# Side chains at an antibody interface with a UPF0346 protein

The starting design is an antibody Fv modelled against the UPF0346 protein SAMN02745116_01507 from Bacilli. All structures and binding effects here are computed, and none comes from experiment.

Target sequence: MGRSFYHYLMSERNPKGHTTASVLANLVDKDISFPKHSEEYEEVSSYLELEGYLPSMSLFDEVWAEYLEKNK

Starting design: VH: EVQLVQSGAEVKKPGASVKVSCKASGYDFTFDYIHWVRQAPGQGLEWIGYILPIYDLATYRRKFQGRVTMTADTSTSTVYMELSSLRSEDTAVYYCARRKGIYTHFDYWGQGTLVTVSS VL: DVQVTQSPSSLSASVGDRVTITCRSSQSIYYSDRKRDRSWYLHKPGKAPQLLIYEASNRASGVPDRFSGSGSGTDFTLTISSLQPEDFATYYCQQQRYTTRTFGQGTKVEIK

Predicted complex (target, then binder):
Amino acid sequence: MGRSFYHYLMSERNPKGHTTASVLANLVDKDISFPKHSEEYEEVSSYLELEGYLPSMSLFDEVWAEYLEKNK
Amino acid sequence: EVQLVQSGAEVKKPGASVKVSCKASGYDFTFDYIHWVRQAPGQGLEWIGYILPIYDLATYRRKFQGRVTMTADTSTSTVYMELSSLRSEDTAVYYCARRKGIYTHFDYWGQGTLVTVSS
Amino acid sequence: DVQVTQSPSSLSASVGDRVTITCRSSQSIYYSDRKRDRSWYLHKPGKAPQLLIYEASNRASGVPDRFSGSGSGTDFTLTISSLQPEDFATYYCQQQRYTTRTFGQGTKVEIK
């Protein structure tokens, strides 16, 4: 299995980037409570939904699809 | 230093629209949220919604859905809140406030904009 | 939506008094009991609200140590250990749940 979602996301981090992955990465980078070892969609999605700091969960779903594609 | 400067007071008739501006300075405007909160005379604080400027993407409290629109102009570091179909109960001081990233609290507030709706 | 109720709605106090204000979230099992979702604001007429406490117990920059916050679950409190003349104001708690913010109805602290 390659990487956790967190580790994938950090590889996409770009402080000035405007891609969906970069924007999500910049937010998650500040979240010390993020489940950094998870590879489970339901665990990460439930966490982010409760945290509520994303403008929409569709941003997360988009990046999750990219993660799955690159982590096959 | 972080500053949020709002446009001046407005007087409107019922049924009209109002557009309040909030100009940010002292930080990277595009990656942090701007929330809008109002206080009607004799009432408490009421949350309206927020915008994330980098996406020009807003979320509104259900009560305001369909009447409020928030937009951002990243070239001028300004957000706008437009409230349409005004009623007398929309008379309030409207505040913009910054929420930094993942935090839940509002650390900096604009000075407020009085909107008066009267016939 | 989750309701947040402050208690009391108003109080009269003297300089030097200890003041405690409580906020309670409604009994919905859907709201978070996390400390990070709780904050307190001070509001004086003609001024913008001012952040006092964030994440239930952290004082904002420049806020005196007579202000403290605590609590968990559905209840959280703001305590002013020794009220000062500049503390007569209206205090609001705020809760986040999902993307929504809800303020308590406010507590007006008046001079006795």

Numbering is sequential along each chain. Binder residues carry VH or VL, and residues without a chain label belong to the target.

VH covers a largely nonpolar surface formed by the helical residues Val23, Leu27 and Leu59 and the loop residues Tyr53 and Pro55. VL meets the acidic helical stretch of Glu49, Leu50 and Glu51. Each candidate is made from the working design, meaning the best so far, and is compared with it.

## 1. VL Arg34Met

VL Arg34, in CDR-L1, forms a salt bridge with Glu51 and a hydrogen bond to the Leu50 backbone. With methionine, predicted affinity is far lower. No reliable pose emerges, but methionine plausibly falls short because it offers length without charge or a hydrogen-bond donor.

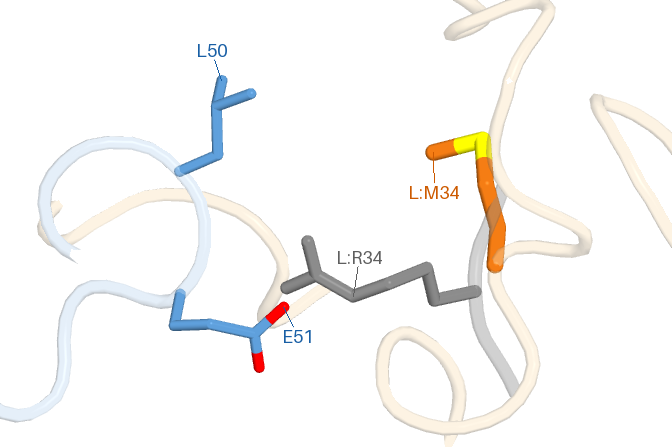
VL Arg34Met beside Leu50 and Glu51, with the old side chain gray, the new one orange and target residues blue. In every panel, a dashed line is a polar contact in that particular model; a bond that most other predictions lack is treated as absent in the text.

## 2. VH Tyr55Ser, VH Leu57Trp and VL Arg34Tyr

In CDR-H2, VH Tyr55 lies against Thr20, Val23 and Leu59, and VH Leu57 against Pro55, while VL Arg34 pairs with Glu51. The modelled interaction gets much weaker, and the placement is uncertain. Losing the salt bridge could be enough, though the swaps cannot be separated.

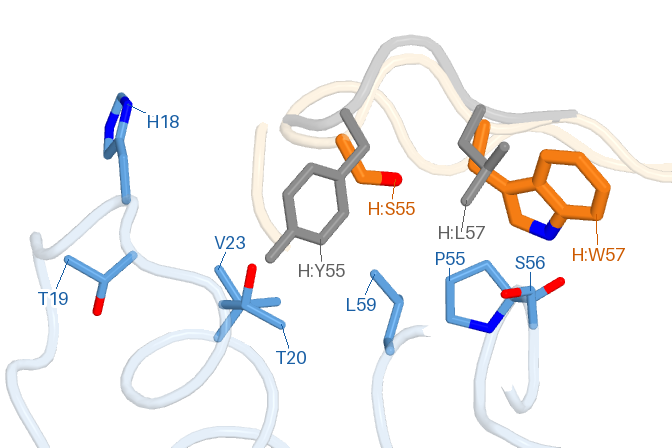
VH Tyr55Ser and VH Leu57Trp laid onto the working design's pose near Thr20, Val23, Pro55 and Leu59.

## 3. VH Tyr33Leu, VL Tyr98Asn and VL Thr99Leu

VH Tyr33, in CDR-H1, hydrogen-bonds to the Tyr53 backbone and touches Pro55. In CDR-L3, VL Tyr98 rests on Glu49 and Leu50, and VL Thr99 grazes Gly52 and Leu54. Predicted binding is sharply reduced. Without a dependable structure, the removal of two aromatic rings is only a possible cause.

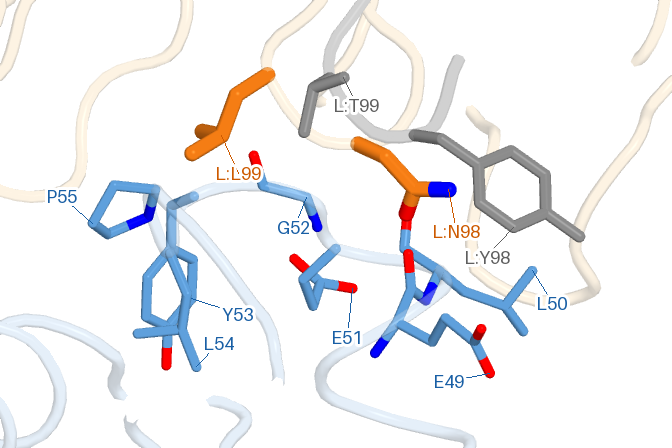
VL Tyr98Asn and VL Thr99Leu overlaid on the working design's pose along Glu49 to Pro55.

## 4. VL Tyr98Lys

This swap replaces the ring lying against Glu49 and Leu50 with a flexible, positive side chain. Predicted binding is essentially unchanged, and the swap is not kept. Lysine only brushes Glu49 through Gly52, and VH Tyr33 loses its Pro55 contact. The ring at VL 98 therefore seems dispensable.

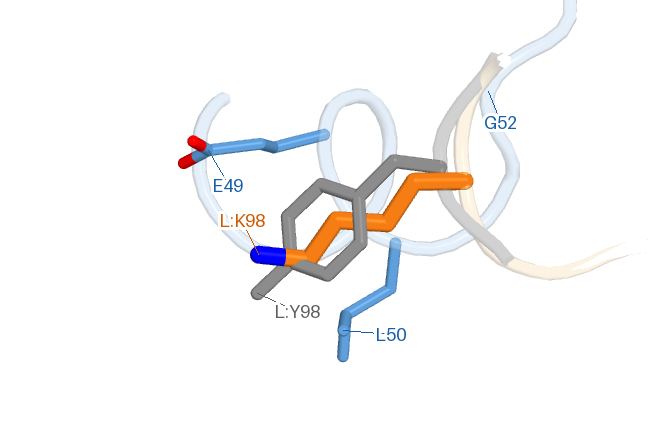
VL Tyr98Lys beside Glu49, Leu50 and Gly52.

## 5. VL Arg34Val

A short, branched residue replaces the arginine that holds Glu51 and the Leu50 backbone. The candidate is predicted to bind far more weakly and has no trustworthy pose. Valine and methionine differ in shape yet fare alike, which points to the missing charged group.

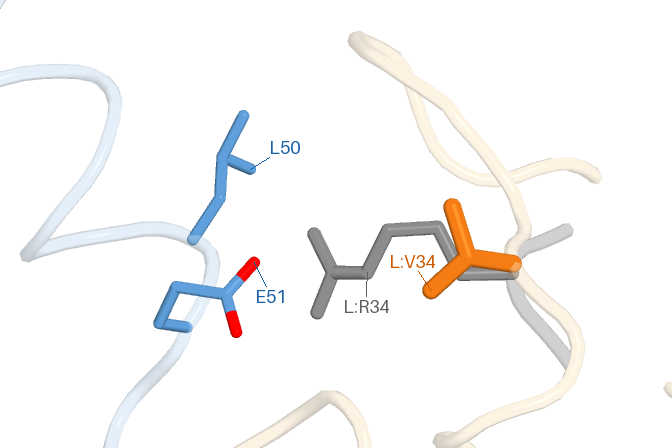
VL Arg34Val placed on the working design's pose by Leu50 and Glu51.

## 6. VL Gln96Ser

VL Gln96, in CDR-L3, makes a hydrogen bond to the Glu51 backbone. Serine leaves predicted affinity much lower. Its contacts cannot be assigned, but although serine can donate a hydrogen bond, it is probably too short to reach.

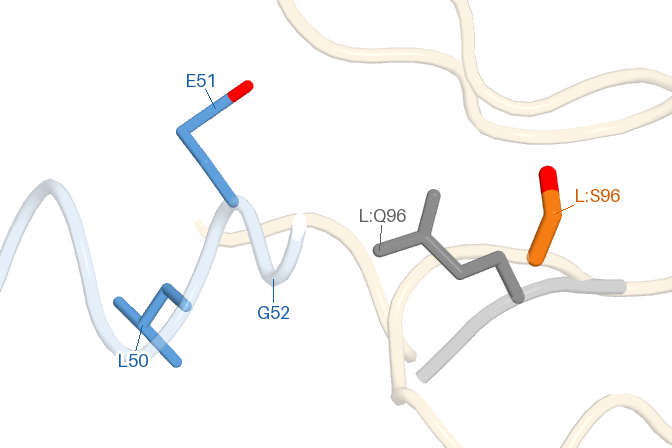
VL Gln96Ser superimposed on the working design's pose near Leu50, Glu51 and Gly52.

## 7. VH Tyr33Thr

Here the tyrosine that bonds to the Tyr53 backbone and meets Pro55 changes alone. Predicted binding is reduced, and the pose is unresolved. A small threonine presumably cannot span the gap that the ring and its hydroxyl cross.

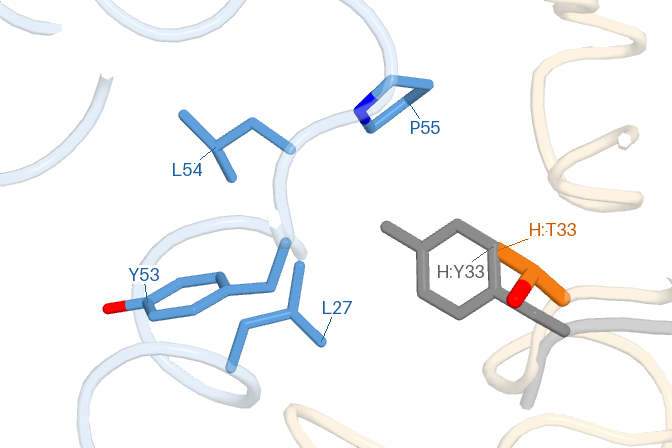
VH Tyr33Thr with Leu27, Tyr53, Leu54 and Pro55.

## 8. VH Gly101Ala, VL Arg36Ser and VL Thr99Pro

VL Arg36, in CDR-L1, also forms a salt bridge with Glu51. VH Gly101, in CDR-H3, skims Leu27 and Tyr53, as VL Thr99 does Gly52 and Leu54. Together the swaps make the modelled interaction far weaker, with no settled pose. Lost charge may be responsible, but alanine and proline could also constrain their loops.

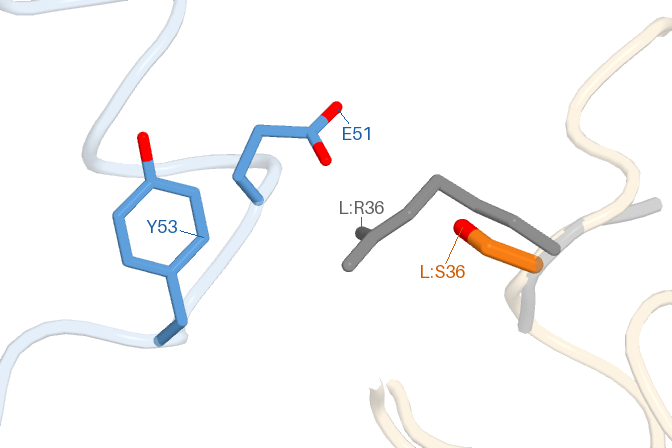
VL Arg36Ser laid onto the working design's pose beside Glu51 and Tyr53.

## 9. VL Arg36Tyr

This candidate changes only VL Arg36, which lies against Glu51 and pairs with its charge. Predicted affinity is far lower. The new geometry is uncertain, but the result suggests that a large polar residue cannot stand in for arginine here.

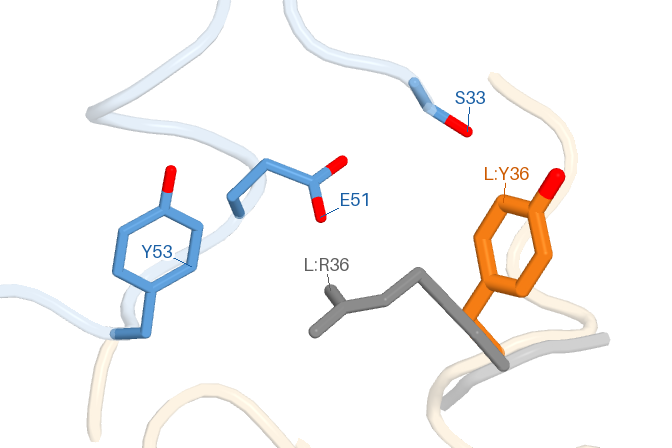
VL Arg36Tyr overlaid on the working design's pose near Ser33, Glu51 and Tyr53.

## 10. VH Leu57Ala, VH Ile102Gly and VL Arg36Lys

VH Ile102, in CDR-H3, nestles among Leu27, Lys30, Asp31 and Tyr53. VH Leu57 touches Pro55, and VL Arg36 pairs with Glu51. Predicted binding is greatly reduced, leaving no clear pose. Glycine removes a well-packed side chain, and lysine keeps arginine's charge without its geometry, so either might matter.

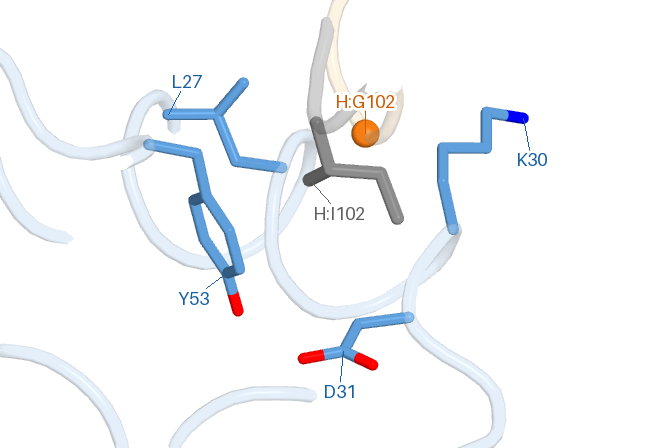
VH Ile102Gly placed on the working design's pose among Leu27, Lys30, Asp31 and Tyr53.

## 11. VH Phe31Val, VH Tyr50Ile and VH Tyr55Arg

VH Phe31 contacts Lys16, VH Tyr50 leans on Pro55, and VH Tyr55 covers Thr20, Val23 and Leu59. This combination is predicted to bind much more weakly and cannot be placed reliably. A charge beside nonpolar residues may be costly, as may the lost ring surfaces.

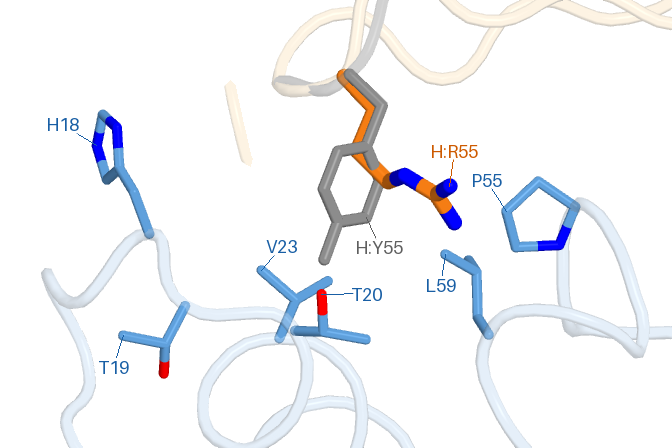
VH Tyr55Arg superimposed on the working design's pose near Thr20, Val23 and Leu59.

## 12. VH Ile54Lys

VH Ile54, in CDR-H2, sits against His18 and Val23. With lysine, the modelled interaction gets far weaker, so the starting design remains the working design. No firm pose is available, but burying a charge against Val23 is a likely penalty.

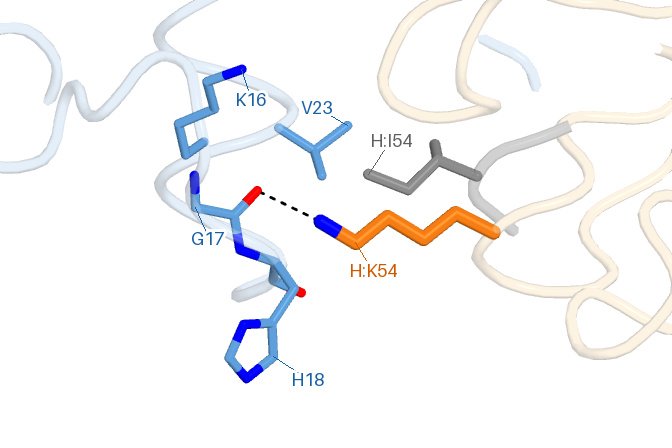
VH Ile54Lys beside Lys16, Gly17, His18 and Val23.

## 13. VL Gln96Arg

A longer, charged side chain replaces the glutamine bonded to the Glu51 backbone. Predicted affinity is higher, and this candidate becomes the working design.

Arginine hydrogen-bonds to the backbones of both Leu50 and Glu51 and lies along Glu51. VH Tyr50 gains a bond to the Gly52 backbone, and VL Thr99 settles against Gly52. In exchange, VL Arg34 loses its Leu50 bond, VH Phe31 its Lys16 contact and VH Tyr33 its Pro55 contact. Taken with the serine result, this suggests that the site rewards a donor with long reach.

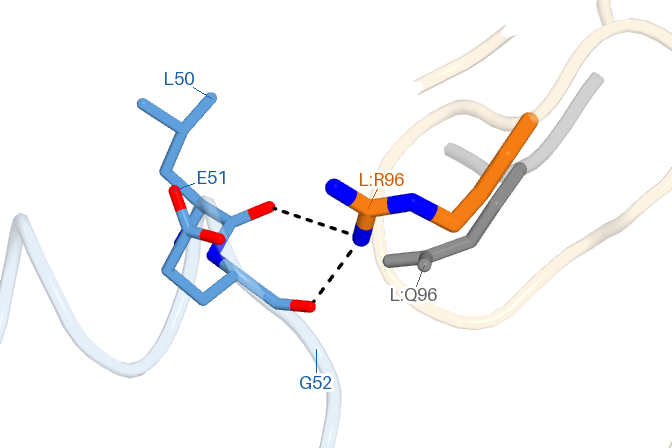
VL Gln96Arg with Leu50, Glu51 and Gly52.

## 14. VH Tyr55Leu

In the working design, VH Tyr55 touches Thr20, Val23 and Leu59 and hydrogen-bonds to the backbone and side chain of Thr20. Predicted binding is greatly improved, and the swap is carried forward.

Leucine gives up those bonds but stays against Val23 and Leu59, while VH Tyr33 regains Pro55. A compact aliphatic group may fit this nonpolar patch better. Hydrogen bonds can add little when water would satisfy the same groups.

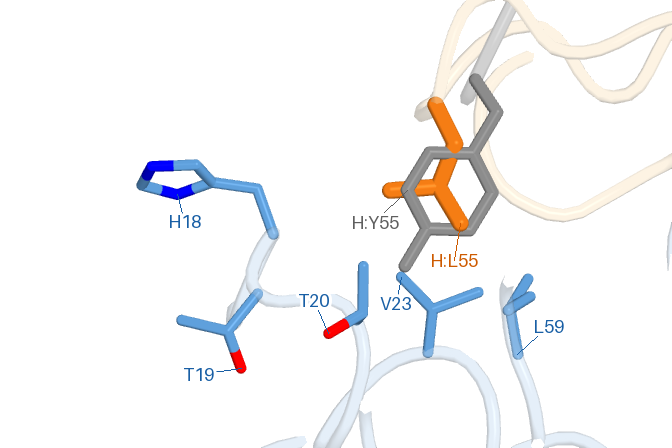
VH Tyr55Leu near Thr20, Val23 and Leu59.

## 15. VH Gly101Ser

VH Gly101 now makes only glancing contact with Leu27. Serine leaves predicted affinity about the same and is not adopted. It lightly touches Leu27 and Lys30, so there appears to be room for a small side chain but little to gain.

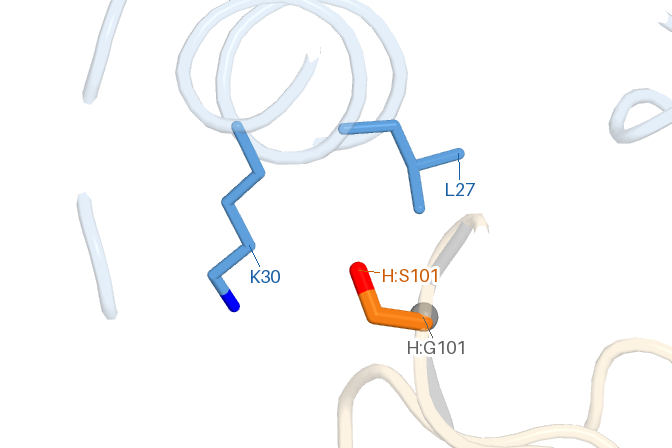
VH Gly101Ser beside Leu27 and Lys30.

## 16. VH Ile54Val, VH Leu57Ala and VL Tyr98Arg

VH Ile54 meets His18 and Val23, VH Leu57 now touches Pro55 and Leu59, and VL Tyr98 rests on Glu49 and Leu50. The candidate is predicted to bind more tightly and becomes the working design.

VH Val54 keeps the same partners, VH Ala57 retains Pro55, and VL Arg98 forms a salt bridge with Glu49. VH Phe31 gains His18, while VH Tyr33 shifts its packing from Pro55 to Tyr53. The salt bridge, which lysine at VL 98 does not make, is a plausible contributor, but no swap is tested alone.

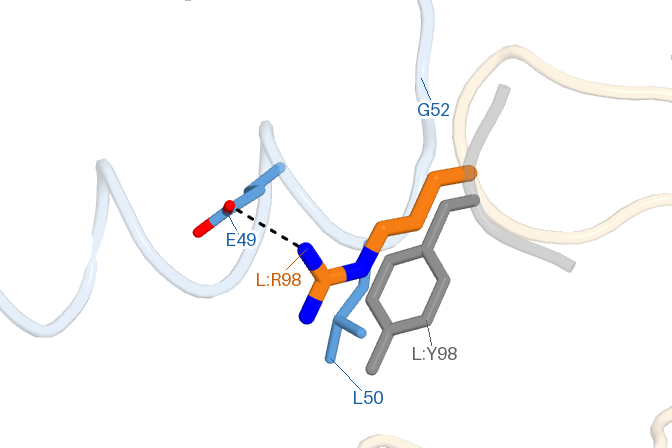
VL Tyr98Arg with Glu49, Leu50 and Gly52.

## What the target wants from a binder

Candidate 16 is the best overall, with far higher predicted affinity than the start and a confidently modelled interface. It carries VH Ile54Val, VH Tyr55Leu, VH Leu57Ala, VL Gln96Arg and VL Tyr98Arg.

Final design: VH: EVQLVQSGAEVKKPGASVKVSCKASGYDFTFDYIHWVRQAPGQGLEWIGYILPVLDAATYRRKFQGRVTMTADTSTSTVYMELSSLRSEDTAVYYCARRKGIYTHFDYWGQGTLVTVSS VL: DVQVTQSPSSLSASVGDRVTITCRSSQSIYYSDRKRDRSWYLHKPGKAPQLLIYEASNRASGVPDRFSGSGSGTDFTLTISSLQPEDFATYYCQQRRRTTRTFGQGTKVEIK

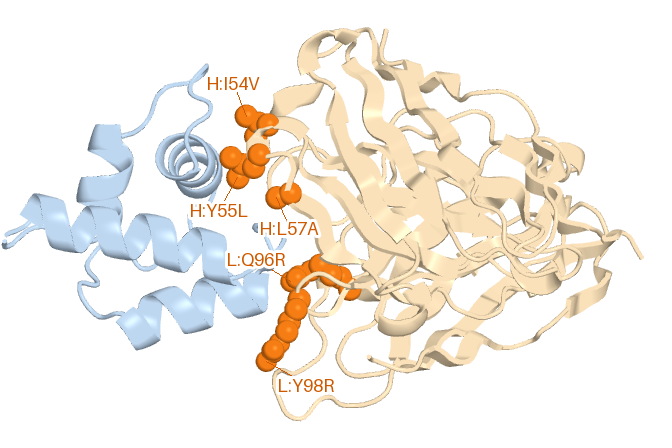
The whole final complex, with the target pale blue, the binder pale orange and side chains that differ from the start as orange spheres.

At the acidic stretch, the predictions favor arginine: at VL 34 and VL 36 to pair with Glu51, and at VL 96 to reach the Leu50 and Glu51 backbones. VL 98 is more permissive, though arginine there can engage Glu49.

On the nonpolar surface, they favor leucine at VH 55 and valine or isoleucine at VH 54, with alanine acceptable at VH 57. Tyrosine is preferred to threonine at VH 33, where it reaches the Tyr53 backbone. VH Tyr50 and VH Ile102 also carry the modelled interface, although neither is varied alone.

The predictions argue against removing either CDR-L1 partner of Glu51, shortening the backbone-binding side chains at VH 33 and VL 96, or placing a positive charge against Val23.